Nanobody replacements against a RelE/ParE family toxin

The surface this nanobody covers combines a strand near the target's N terminus, the short helix that follows it, and a helix near the C terminus. It mixes hydrophobic side chains with polar and charged ones. The target is a bacterial RelE/ParE family toxin from a type II toxin-antitoxin system. All structures and outcomes here are computed predictions about the interface, and none has been checked by experiment.

Target sequence: MEFIEFSHFAKNLSLLGDDDEYLDLQLHLMERPESGAVIPGSGGLRKLRWAGSGRGKRGGLRLIYYYVTAEGQILLLHLYAKNEMEDLDSQMTRQLKQLVTEHLV

Starting nanobody sequence: EVQLVESGGGLVQPGGSLRLSCAASGRDISFYMMAWFRQAPGQEREFVAGINSADGSTLYADSVRGRFTNSRDNSKNTLYLQMNSLRAEDTAVYYCAADIGLVRRSVASESTYRYWGQGTLVTVSS

Co-folded model of the target and the binder:
Amino acid sequence: MEFIEFSHFAKNLSLLGDDDEYLDLQLHLMERPESGAVIPGSGGLRKLRWAGSGRGKRGGLRLIYYYVTAEGQILLLHLYAKNEMEDLDSQMTRQLKQLVTEHLV
Amino acid sequence: EVQLVESGGGLVQPGGSLRLSCAASGRDISFYMMAWFRQAPGQEREFVAGINSADGSTLYADSVRGRFTNSRDNSKNTLYLQMNSLRAEDTAVYYCAADIGLVRRSVASESTYRYWGQGTLVTVSS
């Protein structure tokens, strides 16, 4: 399983608190890559609610990712706190869909 | 598609200043890594300044460090290059380049960037 970090995801990595929490998120996705719900109309973007591993200091995070099943890749697209954004707006969804399409070409 | 249009080039005396702009359209540049390259007549195109996609910091070529400042205004979807203390050897066509912001990409390599502007000429002449 390969993780591809997009810049918007990487800018918000500190929301996870520490490297051990990020490792726990990665291990979860390695075991359950389809656990995030597909966002309707997004071309296959998934939203995962991350409540914390039990070790984490912060829950209430949302990860937007894309699972490339044929390649065993996870595109880590965006990470945000629930209170900062209730739902992903249509403009952001459109932009992330375009980035995925562009990356896979 | 990302479209990039450079502007702000011109004729300037040694020691002078210019600010280059690279206006992007089609995509929000906050999702992209971006850089400036330049090419003097008869020379290979060379890296000038770029943005590290992971932390947003700028990497500078040694020849411009301390004199040039790279900055990005996401609200205007524009990358800027403030060039101070210009020298004759800074004379070149300056190009803006962009590609999807990924953590593992080299900032200084031409091959990193898929999208290029047309260039803007900077002439530093006494």

Numbering runs sequentially along each chain and follows no antibody scheme. In the starting model, the nanobody's CDR1 lays Phe31 across both target helices, while Arg27 forms a salt bridge and Tyr32 a hydrogen bond with target Glu102. In CDR3, Ile100 and Leu102 rest against target Phe6 and its neighbours, and Gly101 and Val103 make backbone hydrogen bonds with target Ser7 and Glu5. This design is the running best at the outset.

Round 1 makes the CDR1 replacement Phe31Val, which ranks far worse than the running best. The original ring lies against target His8, Met92, Gln95 and Leu99, whereas the valine variant cannot be placed on the target with confidence. A short, branched side chain probably cannot span the two helices as a broad ring does. Phe31 stays.

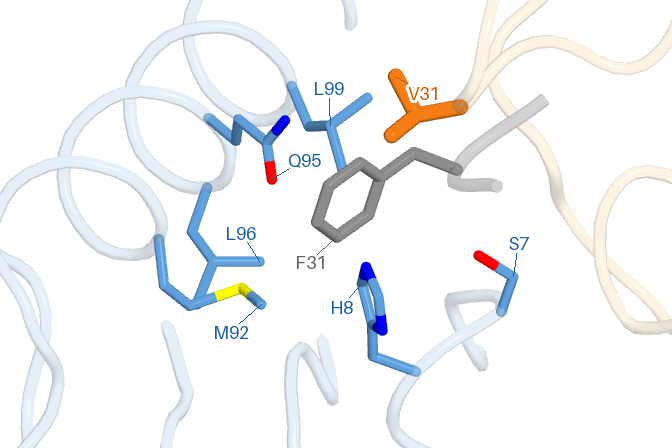
Phe31Val, with the old side chain in gray, the new one in orange, and target residues including His8, Met92 and Leu99 in blue. In every panel, a dashed line is a polar contact in that particular model; a bond that most other predictions lack is treated as absent in the text.

In round 2, Phe31Leu is predicted to diminish binding. Leucine is hydrophobic and reaches farther than valine, but it too leaves the complex without a reliable model. The likely lesson is that the surface between target His8 and Leu99 needs the size or flat face of the ring as well as its nonpolar character. The replacement is dropped.

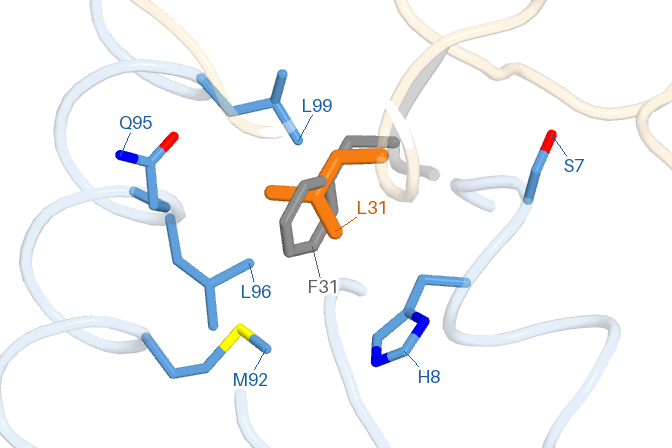
Phe31Leu beside target His8, Met92, Gln95 and Leu99.

Round 3 moves to CDR3 with Leu102Gly, and the design ranks far worse. The nanobody's leucine covers target Ile4 and Phe6, and without it the binding position becomes uncertain. Glycine presumably leaves those hydrophobic residues uncovered, and next to the nanobody's Gly101 it may also loosen the stretch that pairs with the target backbone. Leucine is retained.

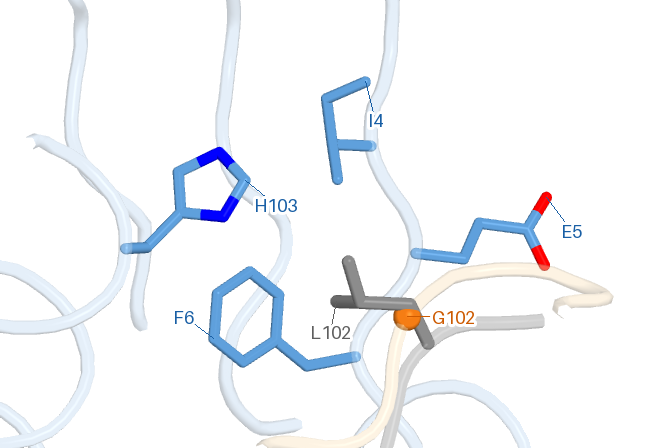
Leu102Gly, with the variant laid onto the earlier design's pose, near target Ile4, Glu5 and Phe6.

With Leu102Ile in round 4, the ranking is essentially unchanged. Isoleucine touches target Ile4 and Phe6 just as leucine does, which fits two side chains of equal size and similar hydrophobicity that differ in where they branch. The starting design remains the running best.

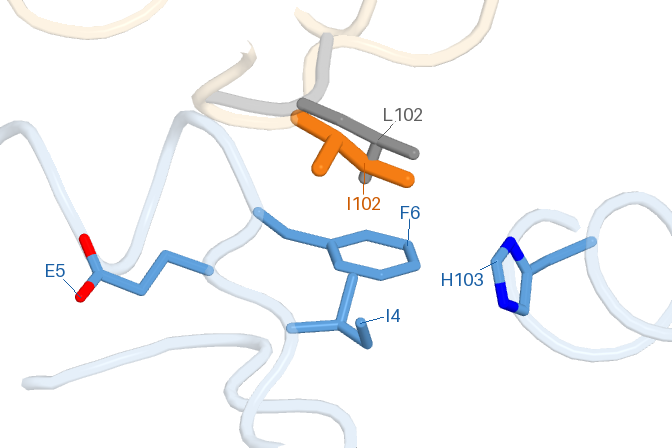
Leu102Ile beside target Ile4, Glu5, Phe6 and His103.

Round 5 tries Ser53Met in CDR2, which is predicted to diminish binding sharply. The serine only grazes target Ser7, and the methionine variant yields no dependable arrangement of the two proteins. A light contact need not mean there is room to fill, and the longer side chain may crowd the target or the nanobody's own loops. Ser53 is kept.

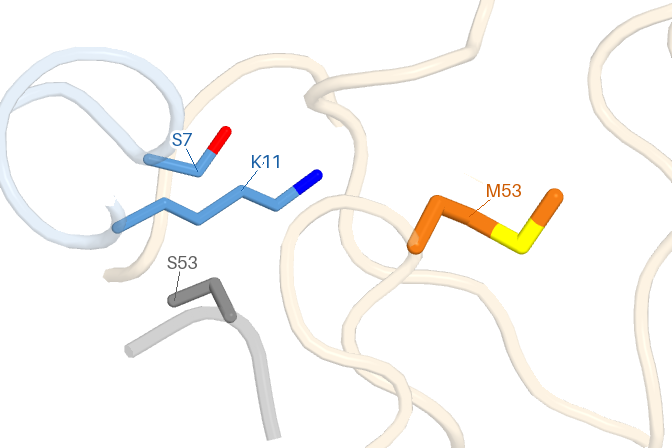
Ser53Met, with the variant superimposed on the earlier design's pose, near target Ser7 and Lys11.

Leu102Phe, in round 6, ranks worse. Leucine's contacts with target Ile4 and Phe6 give way to a model too uncertain to read. Since isoleucine is tolerated at this CDR3 position and glycine is not, the site seems to suit a medium-sized aliphatic group, with a rigid ring perhaps too bulky. The running best is unchanged.

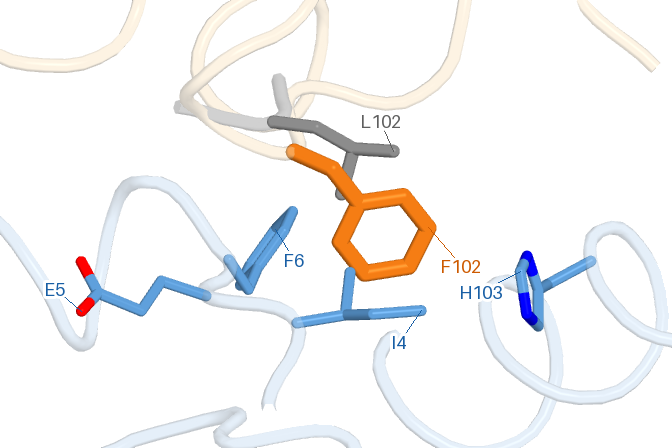
Leu102Phe near target Ile4, Glu5, Phe6 and His103.

Round 7 introduces Ile100Ser in CDR3, and predicted binding is greatly diminished. The isoleucine nestles between target Phe6 and the target's C-terminal helix at Leu99, Glu102 and His103. With serine, no trustworthy complex emerges. A small polar group would be expected to leave this partly hydrophobic recess unfilled, and the variant is set aside.

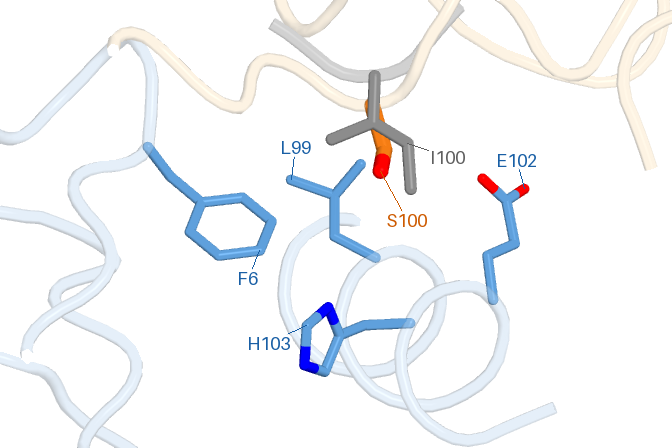
Ile100Ser among target Phe6, Leu99, Glu102 and His103.

In round 8, Ile100Leu ranks far worse. Leucine preserves the volume and hydrophobicity that isoleucine brings to target Phe6 and Leu99, yet the nanobody no longer docks convincingly. This suggests that shape matters: isoleucine branches right next to the backbone, which may both fit the recess and help keep the loop extended. Ile100 stays.

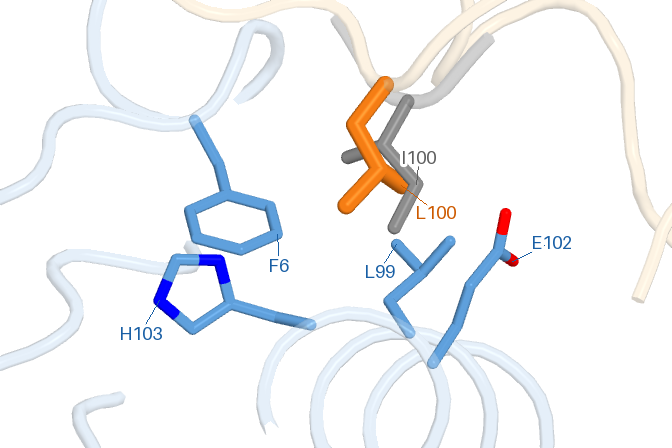
Ile100Leu beside target Phe6, Leu99, Glu102 and His103.

Ile100Tyr follows in round 9 and is predicted to diminish binding severely. The modelled complex is too doubtful to show what replaces isoleucine's contacts. Tyrosine's long, flat side chain is probably more than the space between target Phe6 and the C-terminal helix can hold. It is not carried forward.

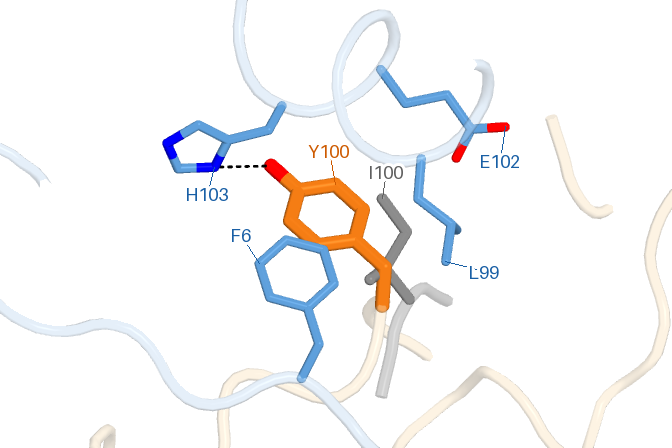
Ile100Tyr with target Phe6, Leu99, Glu102 and His103.

Round 10 tests Ile100Arg, which ranks far worse. Arginine could in principle pair with target Glu102, one of the residues isoleucine touches, but no credible binding geometry appears to support that. Putting a long, charged side chain against target Phe6 and Leu99 likely costs more than a salt bridge could return. The starting design is still the running best.

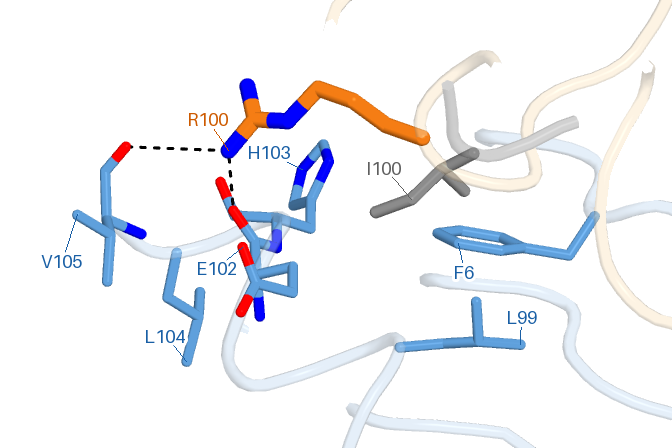
Ile100Arg near target Phe6, Leu99, Glu102, His103, Leu104 and Val105.

Round 11 tests Gly56Asp in CDR2, which is predicted to boost binding. Glycine has no lasting contact with the target, while aspartate forms a salt bridge with target Lys11 on the short helix. The gain plausibly comes from adding a complementary charge at the edge of the interface without giving up an existing contact. This design becomes the running best.

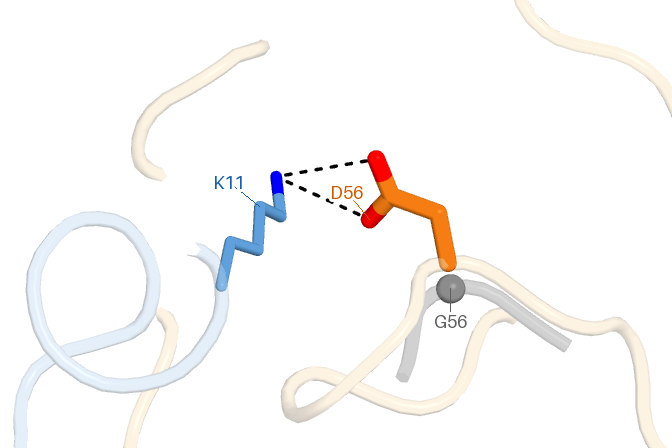
Gly56Asp beside target Lys11.

In round 12, the CDR3 replacement Ala108Ser ranks better. Neither alanine nor serine is in steady touch with the target, so the contacts do not explain the result. An effect on the loop's conformation or solvation is possible but unproven. Ser108 joins Asp56 in the running best.

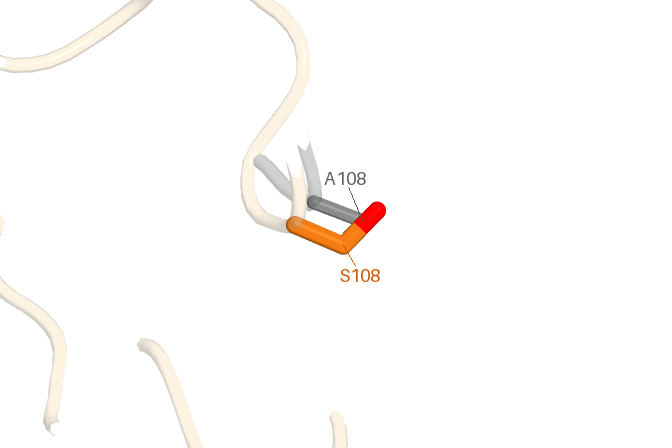
Ala108Ser, with no target residue close enough to be drawn.

Round 13 brings Ile100Pro, and the design ranks far worse. Isoleucine's fit against target Phe6, Leu99, Glu102 and His103 is replaced by an unreliable model. Proline has less reach and constrains the backbone, so it may both underfill the recess and disturb the hydrogen bond from neighbouring Gly101 to target Ser7. Isoleucine is retained.

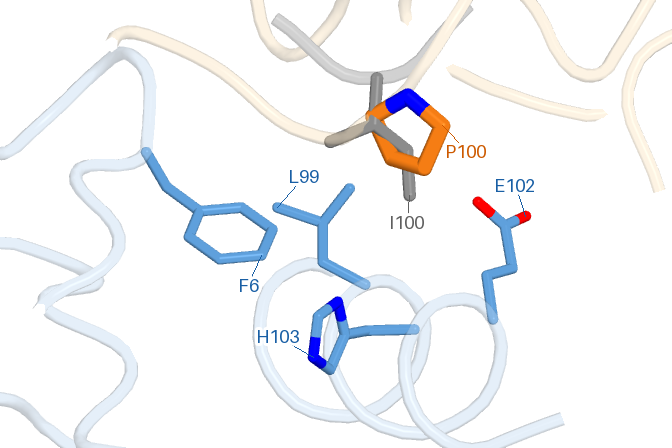
Ile100Pro among target Phe6, Leu99, Glu102 and His103.

Leu102Ile returns in round 14, now on the design carrying Asp56 and Ser108, and ranks better. Both side chains again lie against target Ile4 and Phe6, so the contacts do not reveal why a replacement that is neutral in round 4 helps here. The changed background may matter, or the difference may reflect variation between predictions. Ile102 enters the running best.

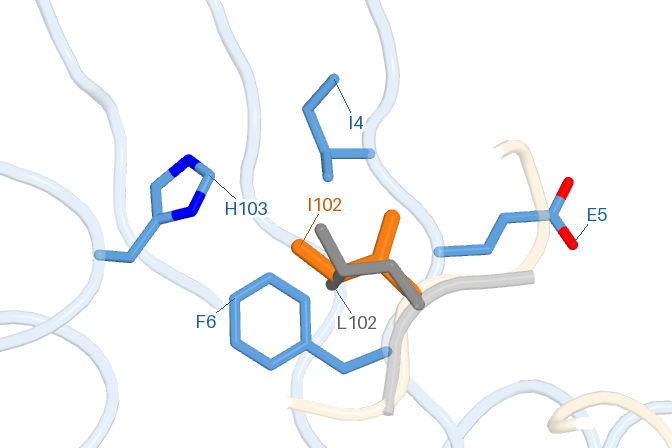
Leu102Ile with target Ile4, Glu5, Phe6 and His103.

In round 15, Ile102Val is predicted to diminish binding. Valine still reaches target Ile4 and Phe6, and elsewhere the nanobody's Ser30 gains a backbone hydrogen bond to target Lys11. Being one carbon smaller, valine probably covers the hydrophobic pair less fully, a loss the new bond apparently does not offset. Ile102 stays.

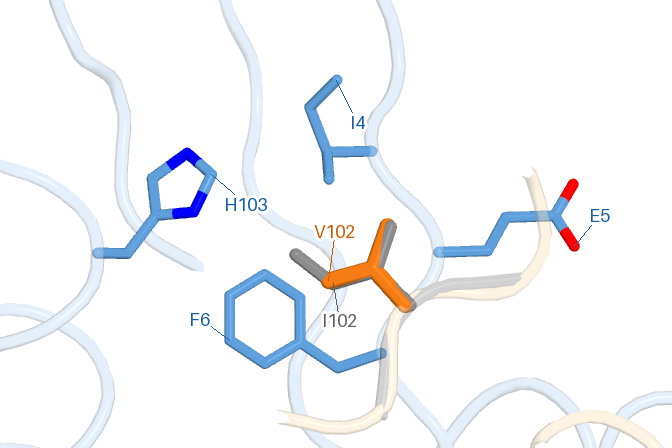
Ile102Val beside target Ile4, Glu5, Phe6 and His103.

Round 16 makes Phe31Gln in CDR1, which ranks far worse. In the running best, the ring contacts target Leu96 as well as His8, Met92, Gln95 and Leu99. With glutamine, the nanobody's placement is unresolved. A flexible polar amide seems a poor substitute for an aromatic face on this largely nonpolar patch, and the replacement is discarded.

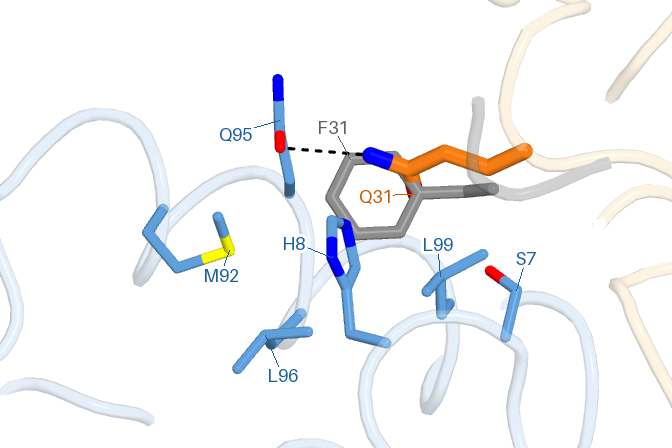
Phe31Gln near target His8, Met92, Gln95, Leu96 and Leu99.

Phe31Val is repeated on the running best in round 17 and is predicted to diminish binding greatly. As in round 1, removing the ring that links target His8 to the C-terminal helix leaves no well-defined complex. The replacements gained elsewhere evidently cannot make up for it, so Phe31 remains.

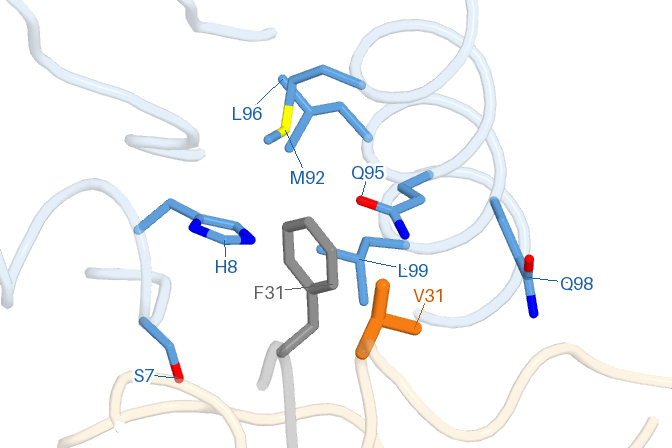
Phe31Val near target His8, Met92, Gln95, Leu96, Gln98 and Leu99.

The best design overall is the one from round 14, which carries Gly56Asp, Leu102Ile and Ala108Ser. It ranks far better than the starting nanobody, and its interface is predicted with confidence.

Final nanobody sequence: EVQLVESGGGLVQPGGSLRLSCAASGRDISFYMMAWFRQAPGQEREFVAGINSADDSTLYADSVRGRFTNSRDNSKNTLYLQMNSLRAEDTAVYYCAADIGIVRRSVSSESTYRYWGQGTLVTVSS

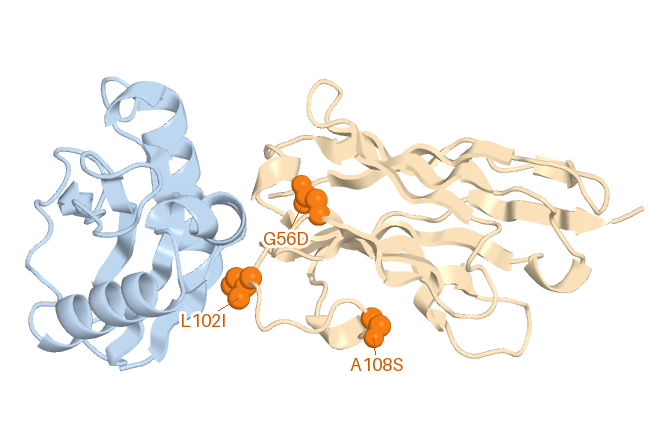
The whole final complex, with the target in pale blue, the nanobody in pale orange, and the side chains that differ from the start as orange spheres.

Against this target, the predictions favor a closely fitted hydrophobic centre built on nanobody positions 31, 100 and 102. Position 31 does best with phenylalanine, whose ring spans target His8 and the C-terminal helix. Position 100 calls for isoleucine between target Phe6 and that helix, where even leucine ranks far worse. Position 102 prefers a medium-sized aliphatic side chain over target Ile4 and Phe6, with isoleucine matching or beating leucine.

Around that centre, the predictions favor complementary polar groups, most clearly an aspartate at nanobody position 56 facing target Lys11. In the final model, the nanobody's Arg27, Tyr32 and Tyr115 engage target Glu102, its Arg104 pairs with target Glu2, its Ser30 hydrogen-bonds to target His8, and its CDR3 backbone bonds to target Glu5 and Ser7, though no round tests these positions directly. Serine at nanobody position 108 is also favored, for no reason visible in the contacts. The nanobody changes to avoid are smaller or polar side chains at 31, departures from isoleucine at 100, anything smaller than leucine or as bulky as phenylalanine at 102, and a long side chain such as methionine at 53.